Side-chain substitutions in an antibody Fv designed against glutaredoxin

Target, glutaredoxin: MADIMLYTLSTCGHCKRTKALLKECDVEYKSTDVDLLEGEEREETIAEVKKCNPRLSFPTLVIGDTVIVGFKENEIREALGK

Starting Fv: VH: QVQLQESGPGLVKPSETLSLTCTVSGFIDMSGGYHWVRQAPGKGLEWLGVISYIGFPAYNTPFTSRLTISVDTSKNQFSLKLSSVTAADTAVYYCAREENAVPVHWGQGTLVTVSS VL: EIVLTQSPDFQSVTPKEKVTITCRASQSVSRDLHWYQQKPDQSPKLLIKHATELQSGIPSRFSGSGSGTDFTLTINSLEAEDAATYYCQQMSFTSLTFGQGTKLEIK

Folding the sequences together gives this model.
């Protein structure tokens, strides 16, 4: 059972499309709007994103060991087994 | 509709710093990165680096000691500074903006010549 | 670093013919391979994104195929305005690289 984490920006259209796809696939996931974070939480979260996506572009979706940058429906479904 | 425009001096002396600005207008989606790419006369495209709208850059390895990319979100501008230039840095410099993890929107480019 | 190698470097082609250009990646880039067209004194123009997706506004004579390490750009029924240099491009977590380019000229 892979953990699913989605890093987003609050004003991001592709982030909304990714959330809609995850809901359609009926998977549980955690998400965070990085642009709404402040202080140490923001810096710690940015450091976590940089570990898997040094470009710091959004959305960044982590499914187990798989990292998907951008809204890529076919890749997301494949990683979820859907 | 997104538009990008590069600006800056077209002539830079050897050993000095090349400084360029990219001004972004139209719809601004903050989710993607802003890239600098250059092309020496008669040569191919060379990626220099990228910066996220939230201000964290990444650089192509050969340039890490000389290149600084920054963003000014209040002006929707991002900038390139390349220090200690030589004639090998003569090129057309492009800025480009990602859409869904792909550089889609490109400026028209600006030629920078490094000559004494 | 992921190296993209295009083939051929140069091709002289006849209008209305089919043209193929290949791009090989030194390691898998999945479907994160994009194709650009560049005419003299112009900025690069995106043709194909994510290996196979035609960019809005690009003529349907352009198509892309492949995944992993081997990719192809195809131009069906070449037109004179297609004389240009073509680049493949990948964008991994750590870097963005271009192929060395393929120049097409019209006979």
């Amino acid at each position: 059972m892979a953990d699913i984490m989605l890093y987003t920006l609050s004003t991001c259209g592709h982030c909304k499309r990714t959330k809609a796809l995850l809901k359609e696939c009926d998977v549980e996931y955690k998400s965070t709007d990085v642009d709404l974070l402040e202080g140490e939480e923001r810096e710690e979260t940015i450091a976590e994103v940089k570990k898997c996506n040094p470009r710091l572009s959004f959305p960044t979706l982590v499914i187990g060991d798989t990292v998907i940058v951008g809204f890529k429906e076919n890749e997301i479904r494949e990683a979820l087994g859907k | 509709q997104v538009q990008l425009q590069e600006s800056g001096p077209g002539l830079v002396k050897p050993s000095e710093t090349l400084s360029l600005t990219c001004t972004v207008s139209g719809f601004i989606d903050m989710s993607g990165g802003y890239h600098w790419v250059r092309q020496a006369p008669g040569k191919g495209l060379e990626w220099l680096g990228v910066i996220s709208y939230i201000g964290f850059p990444a650089y192509n390895t050969p340039f890490t000691s000389r290149l600084t990319i920054s963003v000014d979100t209040s002006k929707n501008q991002f900038s390139l500074k390349l220090s200690s230039v030589t004639a090998a840095d003569t090129a057309v410099y492009y800025c480009a903006r990602e859409e869904n993890a792909v550089p889609v929107h490109w400026g028209q480019g600006t030629l920078v010549t490094v000559s004494s | 670093e992921i190296v993209l190698t295009q083939s051929p470097d140069f091709q002289s082609v006849t209008p209305k013919e089919k043209v193929t250009i290949t791009c090989r990646a030194s390691q898998s880039v999945s479907r994160d391979l994009h194709w650009y067209q560049q005419k003299p004194d112009q900025s690069p123009k995106l043709l194909i994104k994510h290996a196979t997706e035609l960019q809005s506004g690009i003529p349907s004579r352009f198509s892309g195929s492949g995944s992993g390490t081997d990719f192809t750009l195809t131009i069906n029924s070449l037109e004179a305005e297609d004389a240009a240099t073509y680049y493949c491009q990948q964008m991994s977590f750590t870097s963005l690289t271009f192929g060395q380019g393929t120049k097409l000229e019209i006979k």

The site centres on target loop residues Asn53 to Phe58 and Gly70 to Lys72, bordered by Leu9, Cys12, His14, strand residues Val67 and Val69, and helical residues including Lys50 and Glu75. Binder residues are called heavy or light, and numbering is sequential along each chain.

Nothing was assayed; all structures and binding effects are computed predictions. Each variant is made from, and compared with, the parent sequence, meaning the best design so far.

1. Problem: Light Asp32 forms a salt bridge with target Lys72 and lies near target Glu75. Say what light Asp32 to Phe does to the interaction. Solution: It is predicted to loosen the interaction, so Asp stays. The variant cannot be placed reliably on the target, but an uncharged ring would presumably forfeit the salt bridge.

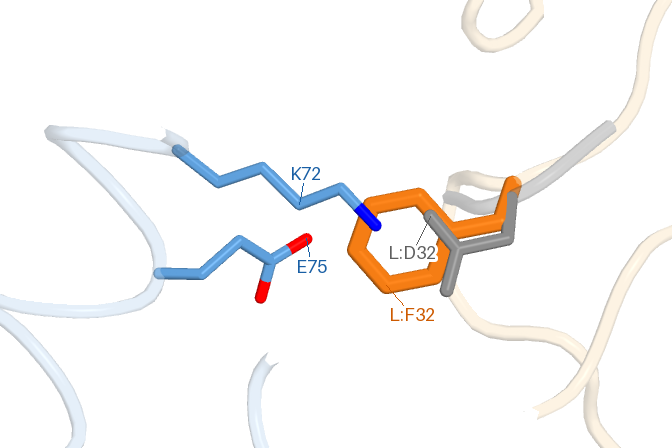
Light Asp32 to Phe, with the old side chain gray, the new one orange, and target Lys72 and Glu75 blue. Each close-up shows one of several predicted models, with close polar atoms joined by dashes; only those that persist from model to model count as bonds in the text.

2. Problem: Light Phe93, in CDR-L3, rests against target Val67. Consider light Phe93 to Glu. Does it raise, lower, or preserve binding? Solution: It preserves predicted binding, and the parent sequence stands. Glu only grazes target Cys52, Pro54 and Arg55, which suggests that the ring it replaces contributes little.

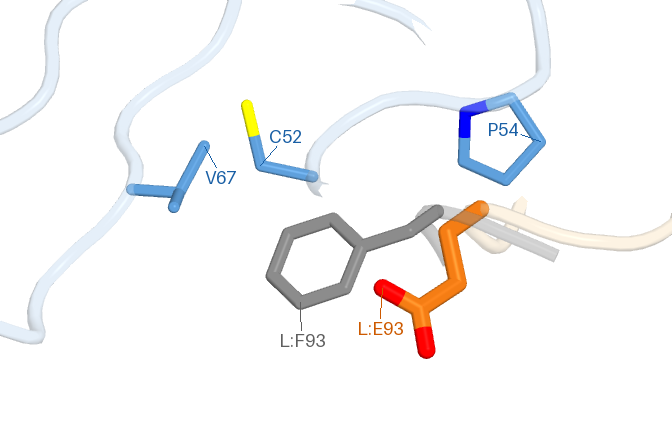
Light Phe93 to Glu, with target Cys52, Pro54 and Val67.

3. Problem: Heavy Ile54, in CDR-H2, contacts target Ile46 and Phe58. Could heavy Ile54 to Phe give the binder a tighter hold? Solution: Yes, a far tighter hold is predicted, and this variant becomes the parent sequence. The ring lies against target Leu9, Leu56 and Phe58, probably filling this hydrophobic patch more fully. Elsewhere, heavy Phe56 gains contact with target Lys50, and light Ser92 gains a backbone hydrogen bond to target Arg55.

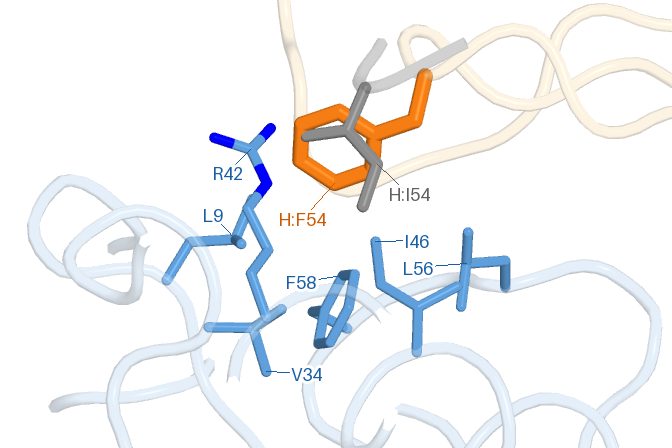
Heavy Ile54 to Phe, with target Leu9, Ile46, Leu56 and Phe58.

4. Problem: Heavy Asn100, in CDR-H3, sits against target His14, Gly70 and Phe71 and hydrogen-bonds to the Phe71 backbone. Might the heavy Asn100 to Leu variant be expected to bind more poorly? Solution: Yes, much poorer binding is expected, and Asn is retained. No dependable structure emerges. Leu is similar in size but lacks the amide, so losing the hydrogen bond is a plausible cause.

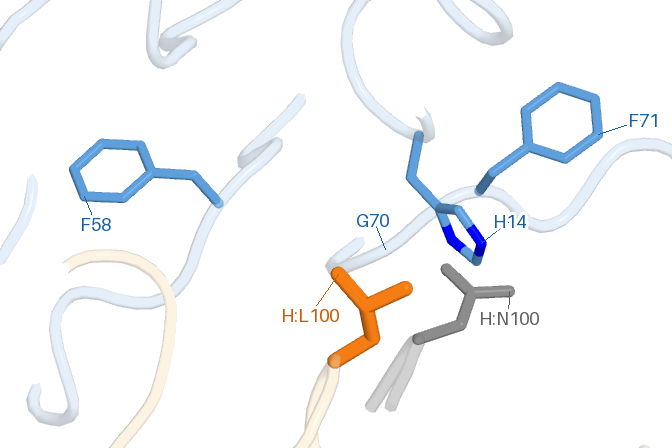
Heavy Asn100 to Leu, with target His14, Gly70 and Phe71.

5. Problem: Light Asp32, in CDR-L1, still pairs with target Lys72 beside the like charge of target Glu75. Is it true that light Asp32 to Arg would leave binding unaffected? Solution: No, binding is predicted to drop, so Asp remains. Arg forms a salt bridge with Glu75 but brings positive charge close to Lys72. Together with the Phe variant, this suggests that pairing with Lys72 matters most here.

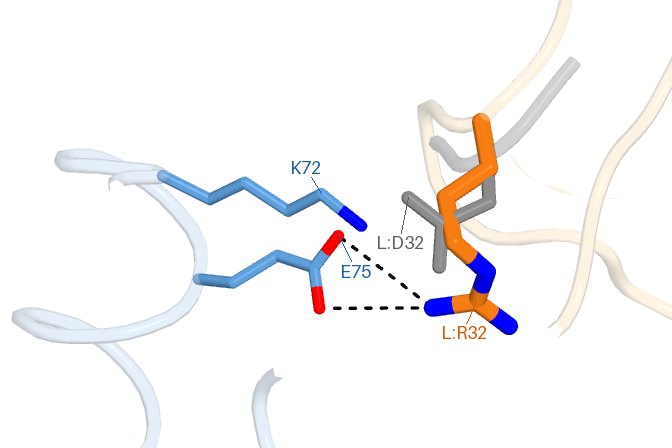
Light Asp32 to Arg, with target Lys72 and Glu75.

6. Problem: Heavy Phe56, in CDR-H2, touches target Ile46, Lys50 and Leu56. Classify the effect of heavy Phe56 to Ser on binding as increased, decreased, or unchanged. Solution: Increased, according to the prediction, and Ser joins the parent sequence. It keeps the contact with target Leu56 and hydrogen-bonds to Lys50. A polar group may suit the lysine's surroundings better than a wholly nonpolar ring.

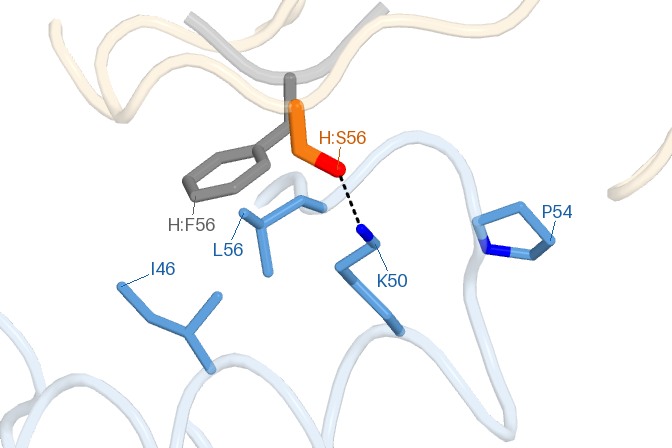
Heavy Phe56 to Ser, with target Ile46, Lys50 and Leu56.

7. Problem: In the current parent sequence, light Phe93 leans on target Pro54. Say what light Phe93 to Ile does to the interaction. Solution: It tightens the modelled interaction and is carried forward. Ile meets target Val67 and Val69, while light Ser30 gains a hydrogen bond to target Glu75. A compact, branched side chain may let the light chain settle more comfortably against the target.

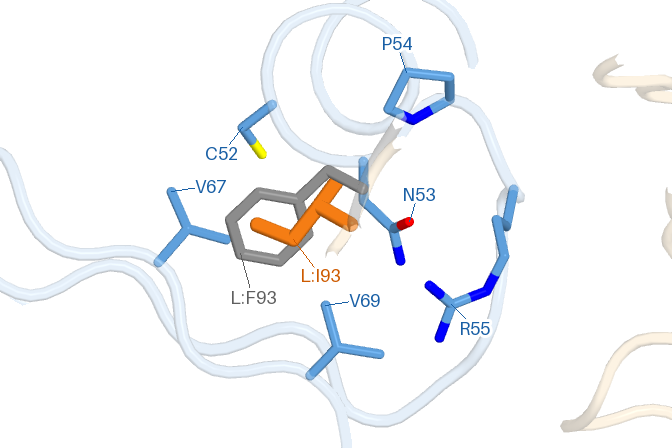
Light Phe93 to Ile, with target Pro54, Val67 and Val69.

8. Problem: Light Ile93 now contacts target Val67 and Val69. Consider light Ile93 to Tyr. Does it raise, lower, or preserve binding? Solution: It lowers predicted binding, so Ile stays. Tyr lies against target Cys52 and Pro54 instead, and light Arg31 loses contact with target Asn74. Like Phe, it may be too bulky to fit well here.

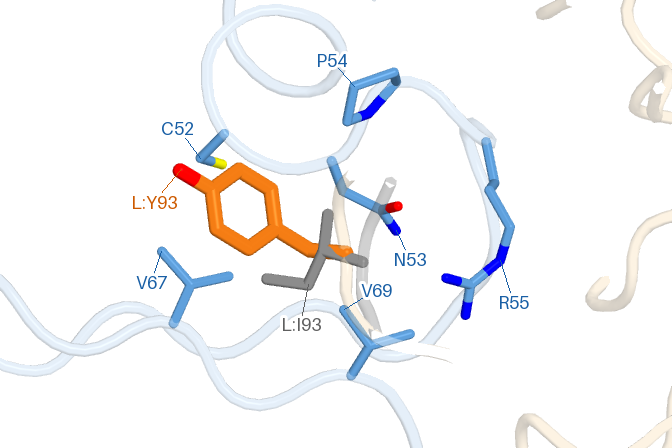
Light Ile93 to Tyr, with target Cys52, Pro54, Val67 and Val69.

9. Problem: Light Met91, in CDR-L3, lies against target Arg55. Could light Met91 to Gln give the binder a tighter hold? Solution: No, a looser hold is predicted, and Met is kept. Gln scarcely reaches Arg55. Also lost are the hydrogen bonds from light Ser30 and Ser92 to target Glu75 and Arg55, respectively, and light Arg31's contact with target Asn74. Nonpolar packing by Met probably helps position these neighbours.

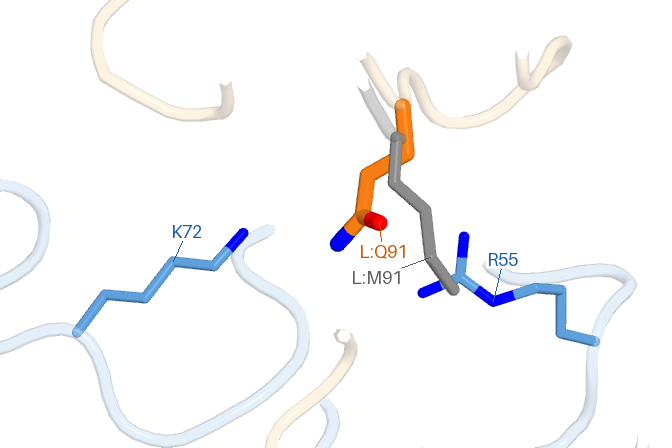
Light Met91 to Gln, with target Arg55 and Lys72.

10. Problem: In the present parent sequence, heavy Ser56 touches target Lys50 and Leu56 and hydrogen-bonds to the target Pro54 backbone. Might the heavy Ser56 to Thr variant be expected to bind more poorly? Solution: No; similar binding is expected, and Ser remains. Thr touches the same two residues and hydrogen-bonds to Lys50, while heavy Phe54 regains a contact with target Leu56 that the parent sequence now lacks. The shared hydroxyl may make Ser and Thr interchangeable.

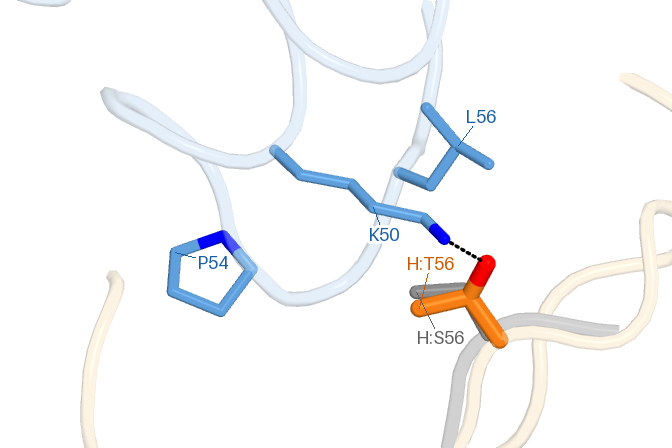
Heavy Ser56 to Thr, with target Lys50, Pro54 and Leu56.

11. Problem: Heavy Glu99, in CDR-H3, only brushes target His14. Is it true that heavy Glu99 to Gln would leave binding unaffected? Solution: Yes, predicted binding is essentially unaffected, and the parent sequence stands. Gln makes the same marginal contact, so the charge here seems to matter little.

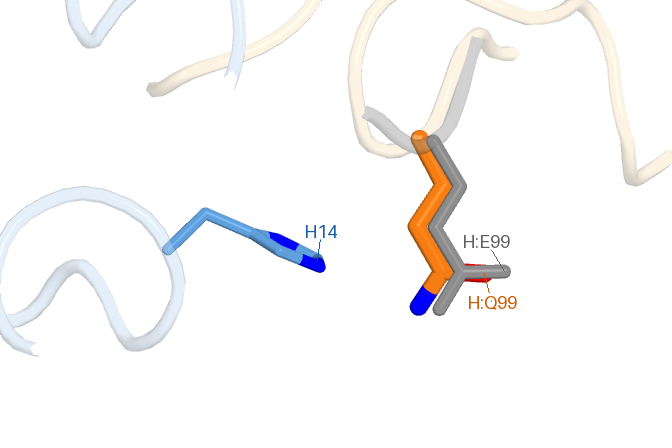
Heavy Glu99 to Gln, with target His14.

12. Problem: Heavy Ser56 still contacts target Lys50, Leu56 and the Pro54 backbone. Classify the effect of heavy Ser56 to Tyr on binding as increased, decreased, or unchanged. Solution: Roughly unchanged in the prediction, so Ser stays. Tyr covers target Ile46, Lys50 and Leu56, while light Ser30 loses its bond to target Glu75 and light Arg31 its contact with target Asn74. Added packing may offset those losses. Size alone therefore seems not to explain Phe's poorer showing; Tyr's hydroxyl may help, although no hydrogen bond is seen for it.

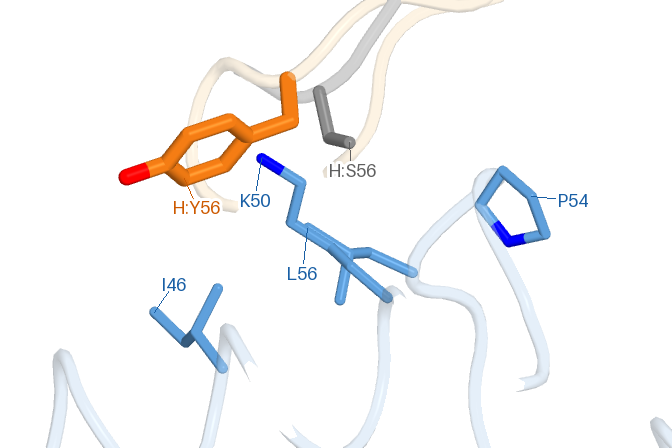
Heavy Ser56 to Tyr, with target Ile46, Lys50 and Leu56.

13. Problem: Light Ile93 rests on target Val67 and Val69. Say what light Ile93 to Val does to the interaction. Solution: Nothing notable; the interaction is predicted to hold, and Ile is kept. Val touches target Asn53 instead, so the contacts do not explain the tie. Compact, branched shape may count for more than reaching the two target valines.

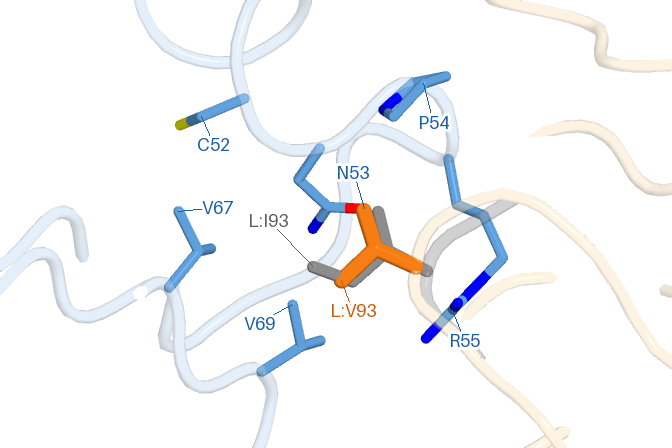
Light Ile93 to Val, with target Asn53, Val67 and Val69.

14. Problem: Heavy Ser31, in CDR-H1, nestles against target Cys12 and Phe58, and its backbone hydrogen-bonds to that of Phe58. Consider heavy Ser31 to Asn. Does it raise, lower, or preserve binding? Solution: It lowers computed binding, so Ser remains. Asn touches target Leu9 and Phe58 and bonds to the Phe58 backbone, and heavy Phe54 gains contact with target Ile46. However, the Cys12 contact and the pairing between backbones disappear, perhaps because the larger side chain prevents a close approach.

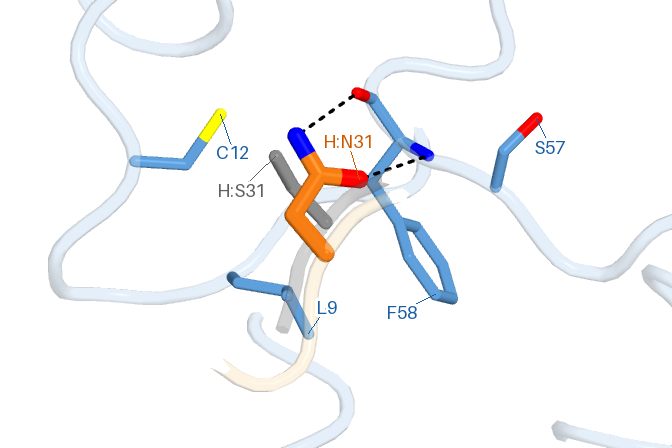
Heavy Ser31 to Asn, with target Leu9, Cys12 and Phe58.

15. Problem: Heavy Glu98, in CDR-H3, forms a salt bridge with target Arg55. Could heavy Glu98 to Gln give the binder a tighter hold? Solution: No, a far looser hold is predicted, and Glu is retained. The modelled complex is too uncertain to show new contacts. Because Gln keeps nearly the same shape without the charge, the lost salt bridge is the likely cause.

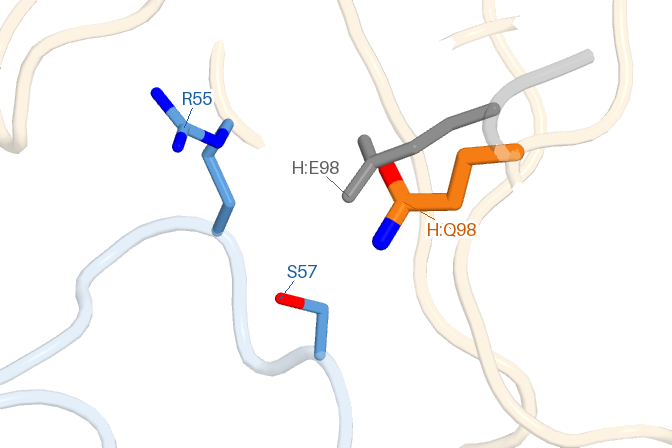
Heavy Glu98 to Gln, with target Arg55 and Ser57.

The best design overall is variant 7, which combines heavy Ile54 to Phe, heavy Phe56 to Ser and light Phe93 to Ile. It is predicted to bind far better than the starting Fv.

Final Fv: VH: QVQLQESGPGLVKPSETLSLTCTVSGFIDMSGGYHWVRQAPGKGLEWLGVISYFGSPAYNTPFTSRLTISVDTSKNQFSLKLSSVTAADTAVYYCAREENAVPVHWGQGTLVTVSS VL: EIVLTQSPDFQSVTPKEKVTITCRASQSVSRDLHWYQQKPDQSPKLLIKHATELQSGIPSRFSGSGSGTDFTLTINSLEAEDAATYYCQQMSITSLTFGQGTKLEIK

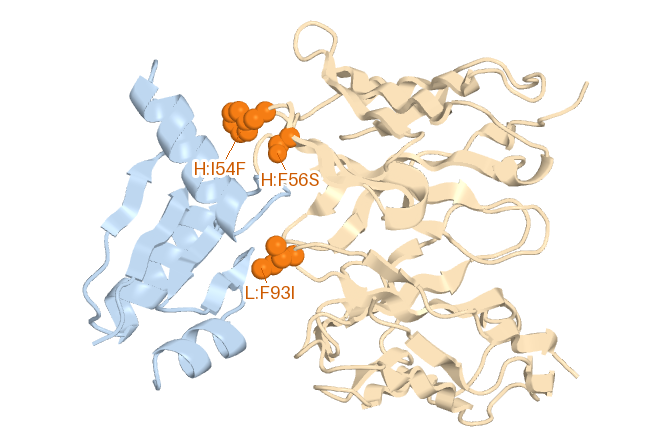
The whole final complex, with the target pale blue, the binder pale orange, and side chains that differ from the start as orange spheres.

Against this target, the predictions favor acidic side chains at heavy 98 and light 32, facing target Arg55 and Lys72, respectively, with light Met91 also lying against Arg55. They favor an aromatic ring at heavy 54 beside target Leu9 and Phe58. Heavy Asn100 and the small heavy Ser31 supply hydrogen bonds to the target backbone at Phe71 and Phe58. Light Arg31 also forms salt bridges with target Glu75 and Glu78, though no variant tests their worth.

There is more latitude at light 93, where Ile or Val serves, at heavy 56, where the hydroxyl-bearing Ser, Thr and Tyr fare alike, and at heavy 99, which accepts Glu or Gln. The predictions argue against aromatic rings at light 93, Phe at heavy 56, Gln at light 91, Asn at heavy 31, and removing or reversing the charge at light 32. Above all, they disfavor neutralizing heavy Glu98 or exchanging the amide of heavy Asn100 for nonpolar Leu.